Interviewer: The target is a DUF695 domain-containing protein from Chitinophaga: MKLFHIRLLPVLLLFQPAFGQQAPRNAQKYEVNTSLKATAPDATYPFLLVTDLTIPGCKPGAELAETQESIADAAGTQLRMLVTSVHAGAVLQECRRTDYYYVRDTADLRMVMETFYKDNFSEYQRSITIRPDPAWKMFLDTLLPAAR

The starting minibinder is: MEEEFDREFLRELRELMEELREVLRSPDPSEETARKMFRIFAEFLRFEREYIRRFIFGDRGPEERRRYRREVRELFRLLREFAERYARLRERR

Modelled complex:
Amino acid sequence: MKLFHIRLLPVLLLFQPAFGQQAPRNAQKYEVNTSLKATAPDATYPFLLVTDLTIPGCKPGAELAETQESIADAAGTQLRMLVTSVHAGAVLQECRRTDYYYVRDTADLRMVMETFYKDNFSEYQRSITIRPDPAWKMFLDTLLPAAR
Amino acid sequence: MEEEFDREFLRELRELMEELREVLRSPDPSEETARKMFRIFAEFLRFEREYIRRFIFGDRGPEERRRYRREVRELFRLLREFAERYARLRERR
């Protein structure tokens, strides 16, 4: 009845910035590539690349979503020219869009993708992170359960 | 004036797409073909920035935006096809 009732809080939640965005458990819109469920986890793509883009001073609405999608399509195209990859999904929250890609390898990806945004979309705030995720935990534990 | 600019803009975009389709007719991409593709992509990015400024944040109607988006989505579909072919060739080296 008791025992093993372990409440594991992500360190991010315990050390939340005073004015920062909370962990992605807040109400958000999810676009998830559910076709990947049949093959996940796919050992061919063991690295998770996350692109985060914020449009400062945006106005919510369809025009914003169109802009976010267009920039994400451009970035995804750049990524596919660099590395074998699949797009797992996206999370949209007002002025912010986060895209999740599983990639085969990581050589110079951060630097090249940072340069891509600097050269083509310098007026937008961006963040690019890459980490191992061979079990596809982001997709299976976060993105897929949030898909409707 | 805006209508004439929009027609010229879409015409140039369609010319880029036709150029891309010609590149895709090659069975395997060469290094020269890849350089041409990167130039086409760079030119498209200039068009996309102008689109965002004029069509998304400008005072354009939703039908004009949807028409442009349909063309852009087709271009990205073609670019994705090329990128996948190029990635496979790169992996065989």

Where do they meet?

Designer: The binder's second and third helices cover a mostly helical site, running from the target's acidic Glu63 and Glu66, past Ala74, Met81 and Phe116, to Arg104. All structures and binding outcomes here come from a model, not from measurement.

Interviewer: Take the binder's phenylalanine 41 to tyrosine and arginine 90 to histidine.

Designer: That candidate comes out behind in the prediction, with no reliable placement. Phe41 lies among the target's Ala74, Thr77, Gln78, Met81 and Phe116, while Arg90 hydrogen-bonds to the target's backbone. Burying a hydroxyl or shortening that reach could each hurt.

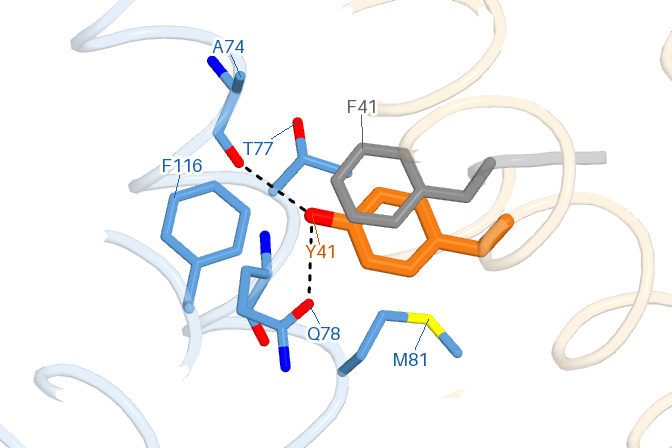
Phenylalanine 41 to tyrosine near the target's Gln78, Met81 and Phe116, with the old side chain gray, the new orange and target residues blue. These views use one predicted model apiece and draw its polar contacts as dashes; the text follows the consensus of the predictions, so the two can differ.

Interviewer: Phenylalanine 38 to isoleucine, with leucine 45 to methionine?

Designer: Predicted affinity is essentially unchanged. Ile38 only grazes the target's Met81, where phenylalanine made fuller contact. Met45 keeps leucine's target partners, Phe116, Asn120 and Phe121, and adds Ala74, so another nonpolar chain seems acceptable. The starting design stays.

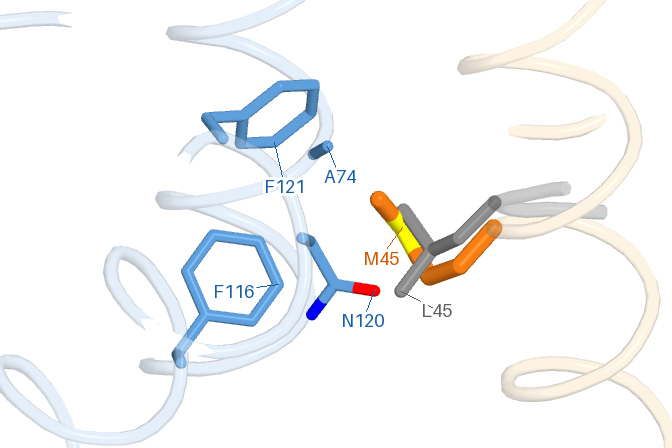
Leucine 45 to methionine beside the target's Ala74, Phe116, Asn120 and Phe121.

Interviewer: Arginine 49 to lysine and arginine 80 to asparagine?

Designer: The pair comes out ahead in the prediction and becomes the current lead. Lys49 still touches the target's Asn120. The binder's Arg80 faced the target's own Arg80; asparagine removes that like-charge pairing and hydrogen-bonds to the target's Thr77, a plausible source of the gain.

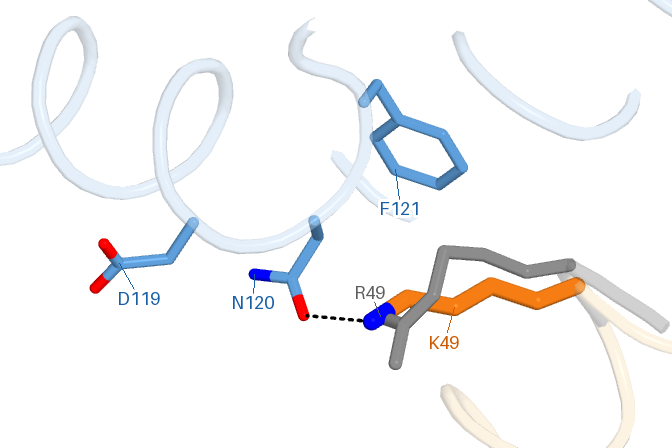
Arginine 49 to lysine near the target's Asp119, Asn120 and Phe121.

Interviewer: What about lysine 49 to glutamate and glutamate 91 to serine?

Designer: Predicted affinity decreases sharply, and the binding position becomes uncertain. Glu49 reverses the charge beside the target's Asn120, near acidic Asp119. Serine may be too short to preserve Glu91's hydrogen bonds with the target's Thr84.

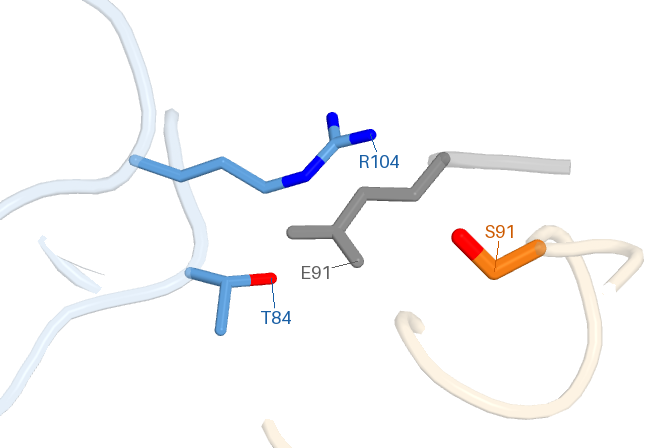
Glutamate 91 to serine, overlaid on the earlier pose, with the target's Thr84 and Arg104.

Interviewer: Leucine 45 to glutamine, plus glutamate 84 to arginine?

Designer: They are predicted to destabilize the complex greatly, leaving no dependable arrangement. Leu45 rests against the target's Phe116, probably poor company for a polar amide. Glu84 forms a salt bridge with the target's Arg80, which another arginine would be expected to repel.

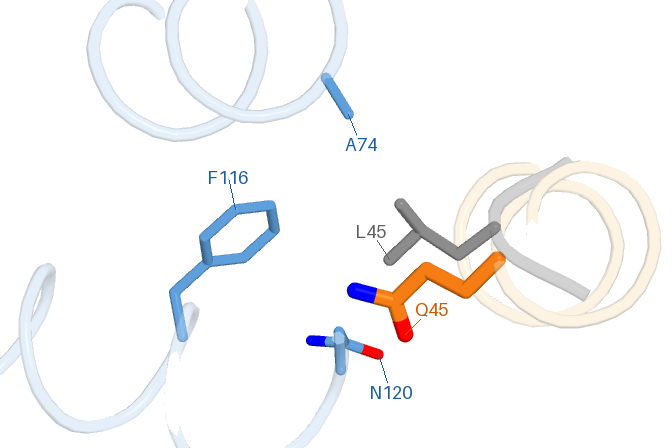
Leucine 45 to glutamine, overlaid on the earlier pose, with the target's Ala74, Phe116 and Asn120.

Interviewer: Arginine 73 to aspartate and asparagine 80 to threonine?

Designer: This comes out behind in the prediction. Thr80 still meets the target's Arg80 but loses asparagine's hydrogen bond to the target's Thr77. Asp73 gives up a faint contact with the target's Glu69 and brings negative charge near an acidic patch. Either could contribute.

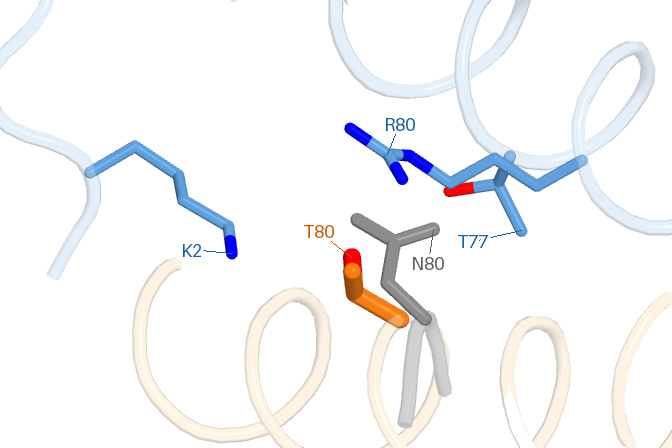
Asparagine 80 to threonine beside the target's Thr77 and Arg80.

Interviewer: Lysine 49 back to arginine, with phenylalanine 76 to serine?

Designer: Predicted affinity increases, making this the current lead. Arg49 reaches the target's Phe121 as well as Asn120. Phe76 covered the target's Asp73, Ala74 and Thr77, whereas serine just brushes Asp73. The binder's Phe44 now meets the target's Ala74, so removing bulk may let a neighbor settle in.

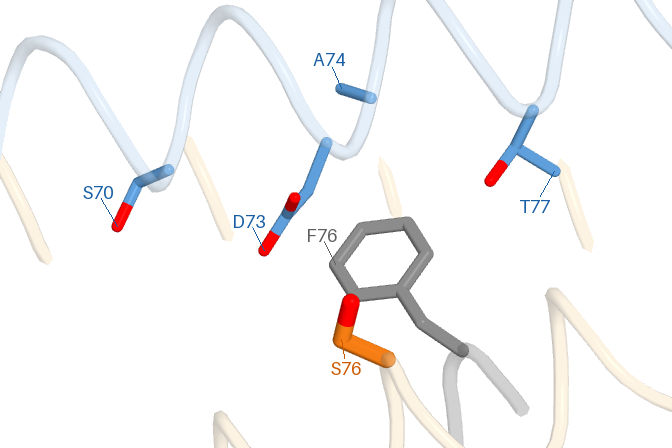
Phenylalanine 76 to serine near the target's Asp73, Ala74 and Thr77.

Interviewer: Isoleucine 52 to proline and isoleucine 56 to leucine?

Designer: The candidate falls far behind in the prediction and cannot be placed with confidence. Ile52 contacts the target's Thr67 and Ile71, and Ile56 its Glu63, Glu66 and Thr67. Proline disrupts helical hydrogen bonding, making it the likelier cause, though leucine also changes the fit.

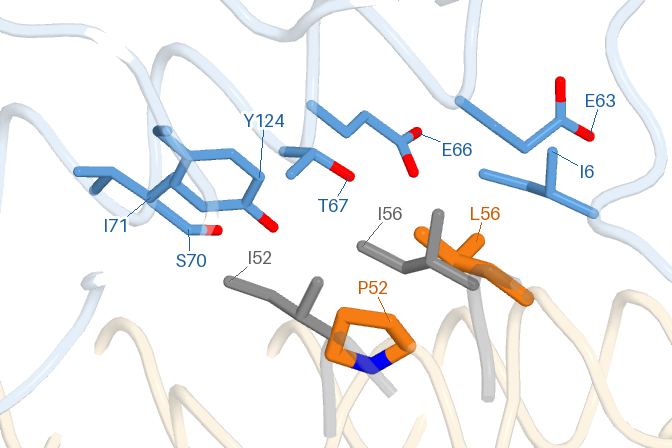
Isoleucine 52 to proline and isoleucine 56 to leucine near the target's Glu63, Glu66, Thr67 and Ile71.

Interviewer: Leucine 45 to alanine and tyrosine 51 to glutamate?

Designer: Predicted affinity decreases steeply. The binder sits differently, with position 45 moving from the target's Phe116 and Asn120 to its Gln78 and Met81. Glu51 loses tyrosine's hydrogen bond to the target's Glu66. A shrunken nonpolar anchor and an unfavorable charge may both matter.

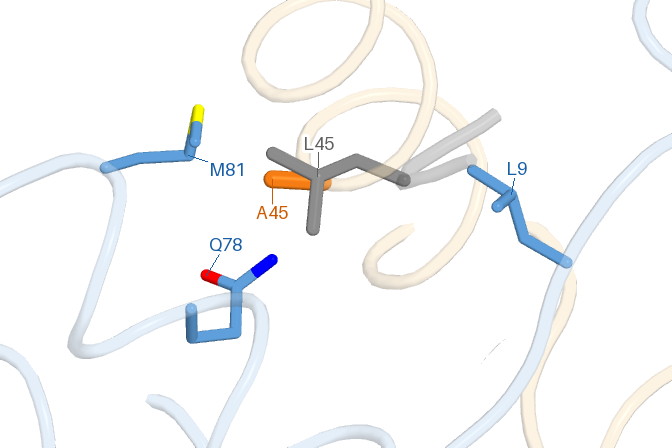
Leucine 45 to alanine, with the old binder overlaid on the new pose, near the target's Gln78 and Met81.

Interviewer: And tyrosine 51 to glutamate with glutamate 91 to alanine?

Designer: That pairing is predicted to destabilize the complex. Glu51 again makes no lasting target contact, and Ala91 cannot keep the hydrogen bond to the target's Thr84. The smaller setback hints that Ala45 added to the previous one.

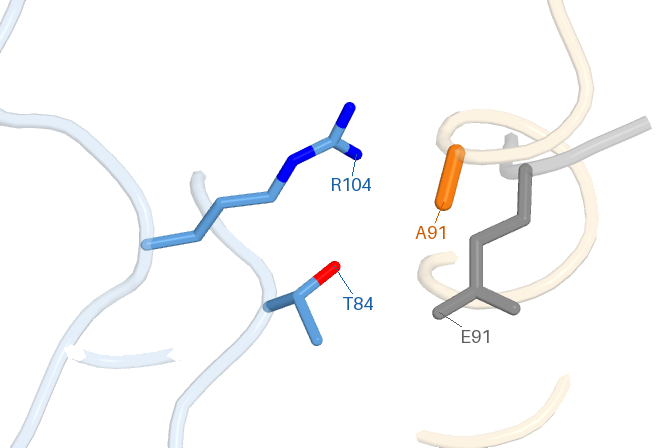
Glutamate 91 to alanine beside the target's Thr84 and Arg104.

Interviewer: Phenylalanine 41 to tyrosine, now with arginine 69 to glutamine?

Designer: It comes out behind in the prediction. Tyr41 gains a hydrogen bond to the target's Gln78 but loses contact with its Phe116. Gln69 still touches the target's Glu66, without arginine's salt bridge. The new bond apparently does not offset the losses.

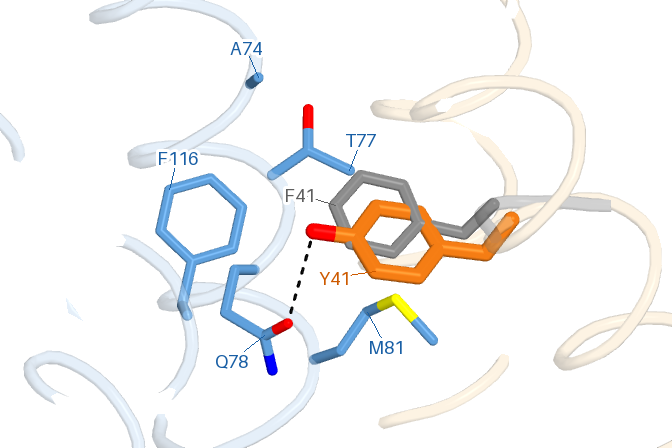
Phenylalanine 41 to tyrosine among the target's Thr77, Gln78, Met81 and Phe116.

Interviewer: Phenylalanine 44 to tyrosine and alanine 87 to glutamine?

Designer: Predicted affinity increases greatly, and this becomes the current lead. Tyr44 keeps the contact with the target's Ala74, hydrogen-bonds to that residue's backbone and reaches its Thr77. Ala87 only skimmed the target's Arg80; glutamine extends to its Val83 and bonds to the backbone of its Met81. Both seem to find available polar partners, but their shares cannot be separated.

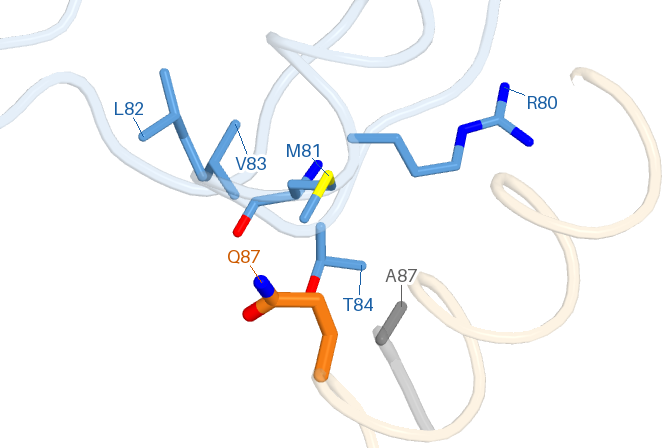
Alanine 87 to glutamine near the target's Arg80, Met81 and Val83.

Interviewer: Isoleucine 52 to leucine and asparagine 80 to histidine?

Designer: These are predicted to destabilize the complex severely. Leu52 trades the target's Ser70 for Phe121, keeping Thr67 and Ile71. His80 retains the bond to the target's Thr77 and adds backbone bonds. The contacts do not explain so large a drop.

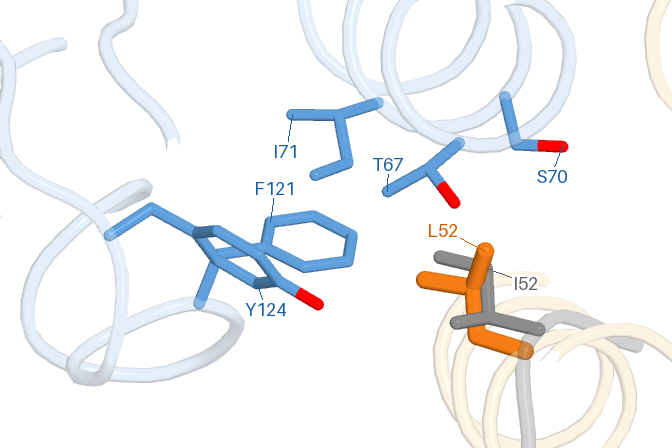
Isoleucine 52 to leucine among the target's Thr67, Ser70, Ile71 and Phe121.

Interviewer: Isoleucine 52 to glutamate, with glutamine 87 to methionine?

Designer: This lands far behind in the prediction. Glu52 abandons the target's Thr67, Ser70 and Ile71 and approaches its like-charged Glu123. Met87 touches the target's Met81 and Val83 but loses the backbone hydrogen bond, and the binder's Tyr44 loses its own. Repulsion and lost bonds probably combine.

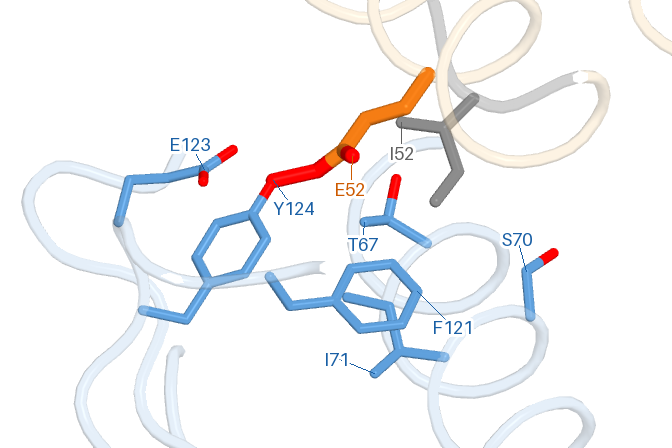
Isoleucine 52 to glutamate near the target's Thr67, Ile71 and Glu123.

Interviewer: Arginine 53 to aspartate and phenylalanine 55 to alanine?

Designer: The candidate comes out about level in the prediction, so the current lead stays. Neither position holds a steady target contact before or after, which probably explains the tolerance.

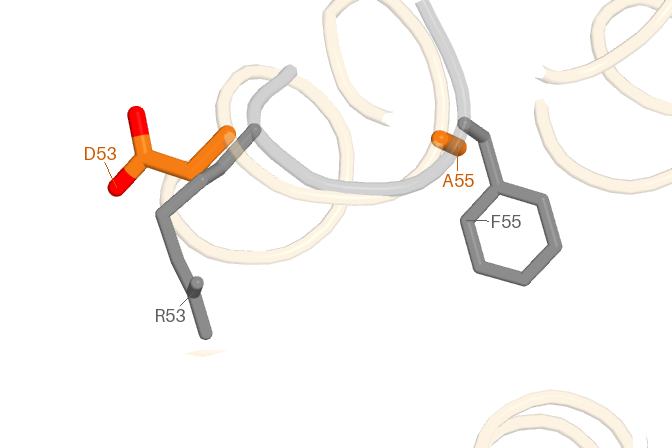
Arginine 53 to aspartate and phenylalanine 55 to alanine, with no target residue close enough to draw.

Interviewer: Which design is best overall?

Designer: The one carrying the substitutions Tyr44, Ser76, Asn80 and Gln87, with Arg49 restored. It comes out far ahead of the start in the prediction, with a confidently modelled interface: MEEEFDREFLRELRELMEELREVLRSPDPSEETARKMFRIFAEYLRFEREYIRRFIFGDRGPEERRRYRREVRELSRLLNEFAERYQRLRERR

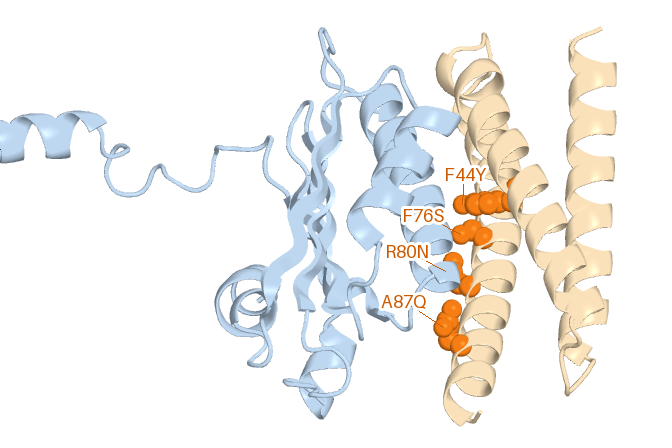
The final complex, with the target pale blue, the binder pale orange and side chains that differ from the start as orange spheres.

Interviewer: What does this target want from a binder?

Designer: The predictions favor a nonpolar center: Phe41 against the target's Met81, leucine or methionine at 45 against its Phe116, and isoleucines at 52 and 56 along its Thr67. Around that, they favor hydrogen bonds from Tyr44 and Gln87 to the target's backbone, Asn80 to its Thr77 and Glu91 to its Thr84, with a small residue at 76. Binder arginines at 65, 69 and 73 complement the acidic patch, and Arg49 suits the target's Asn120 and Phe121.

They disfavor candidates with tyrosine at 41, a small or polar residue at 45, glutamate at 49 or 51, proline, leucine or glutamate at 52, or added positive charge facing the target's Arg80. Since the substitutions come in pairs, each preference is an inference.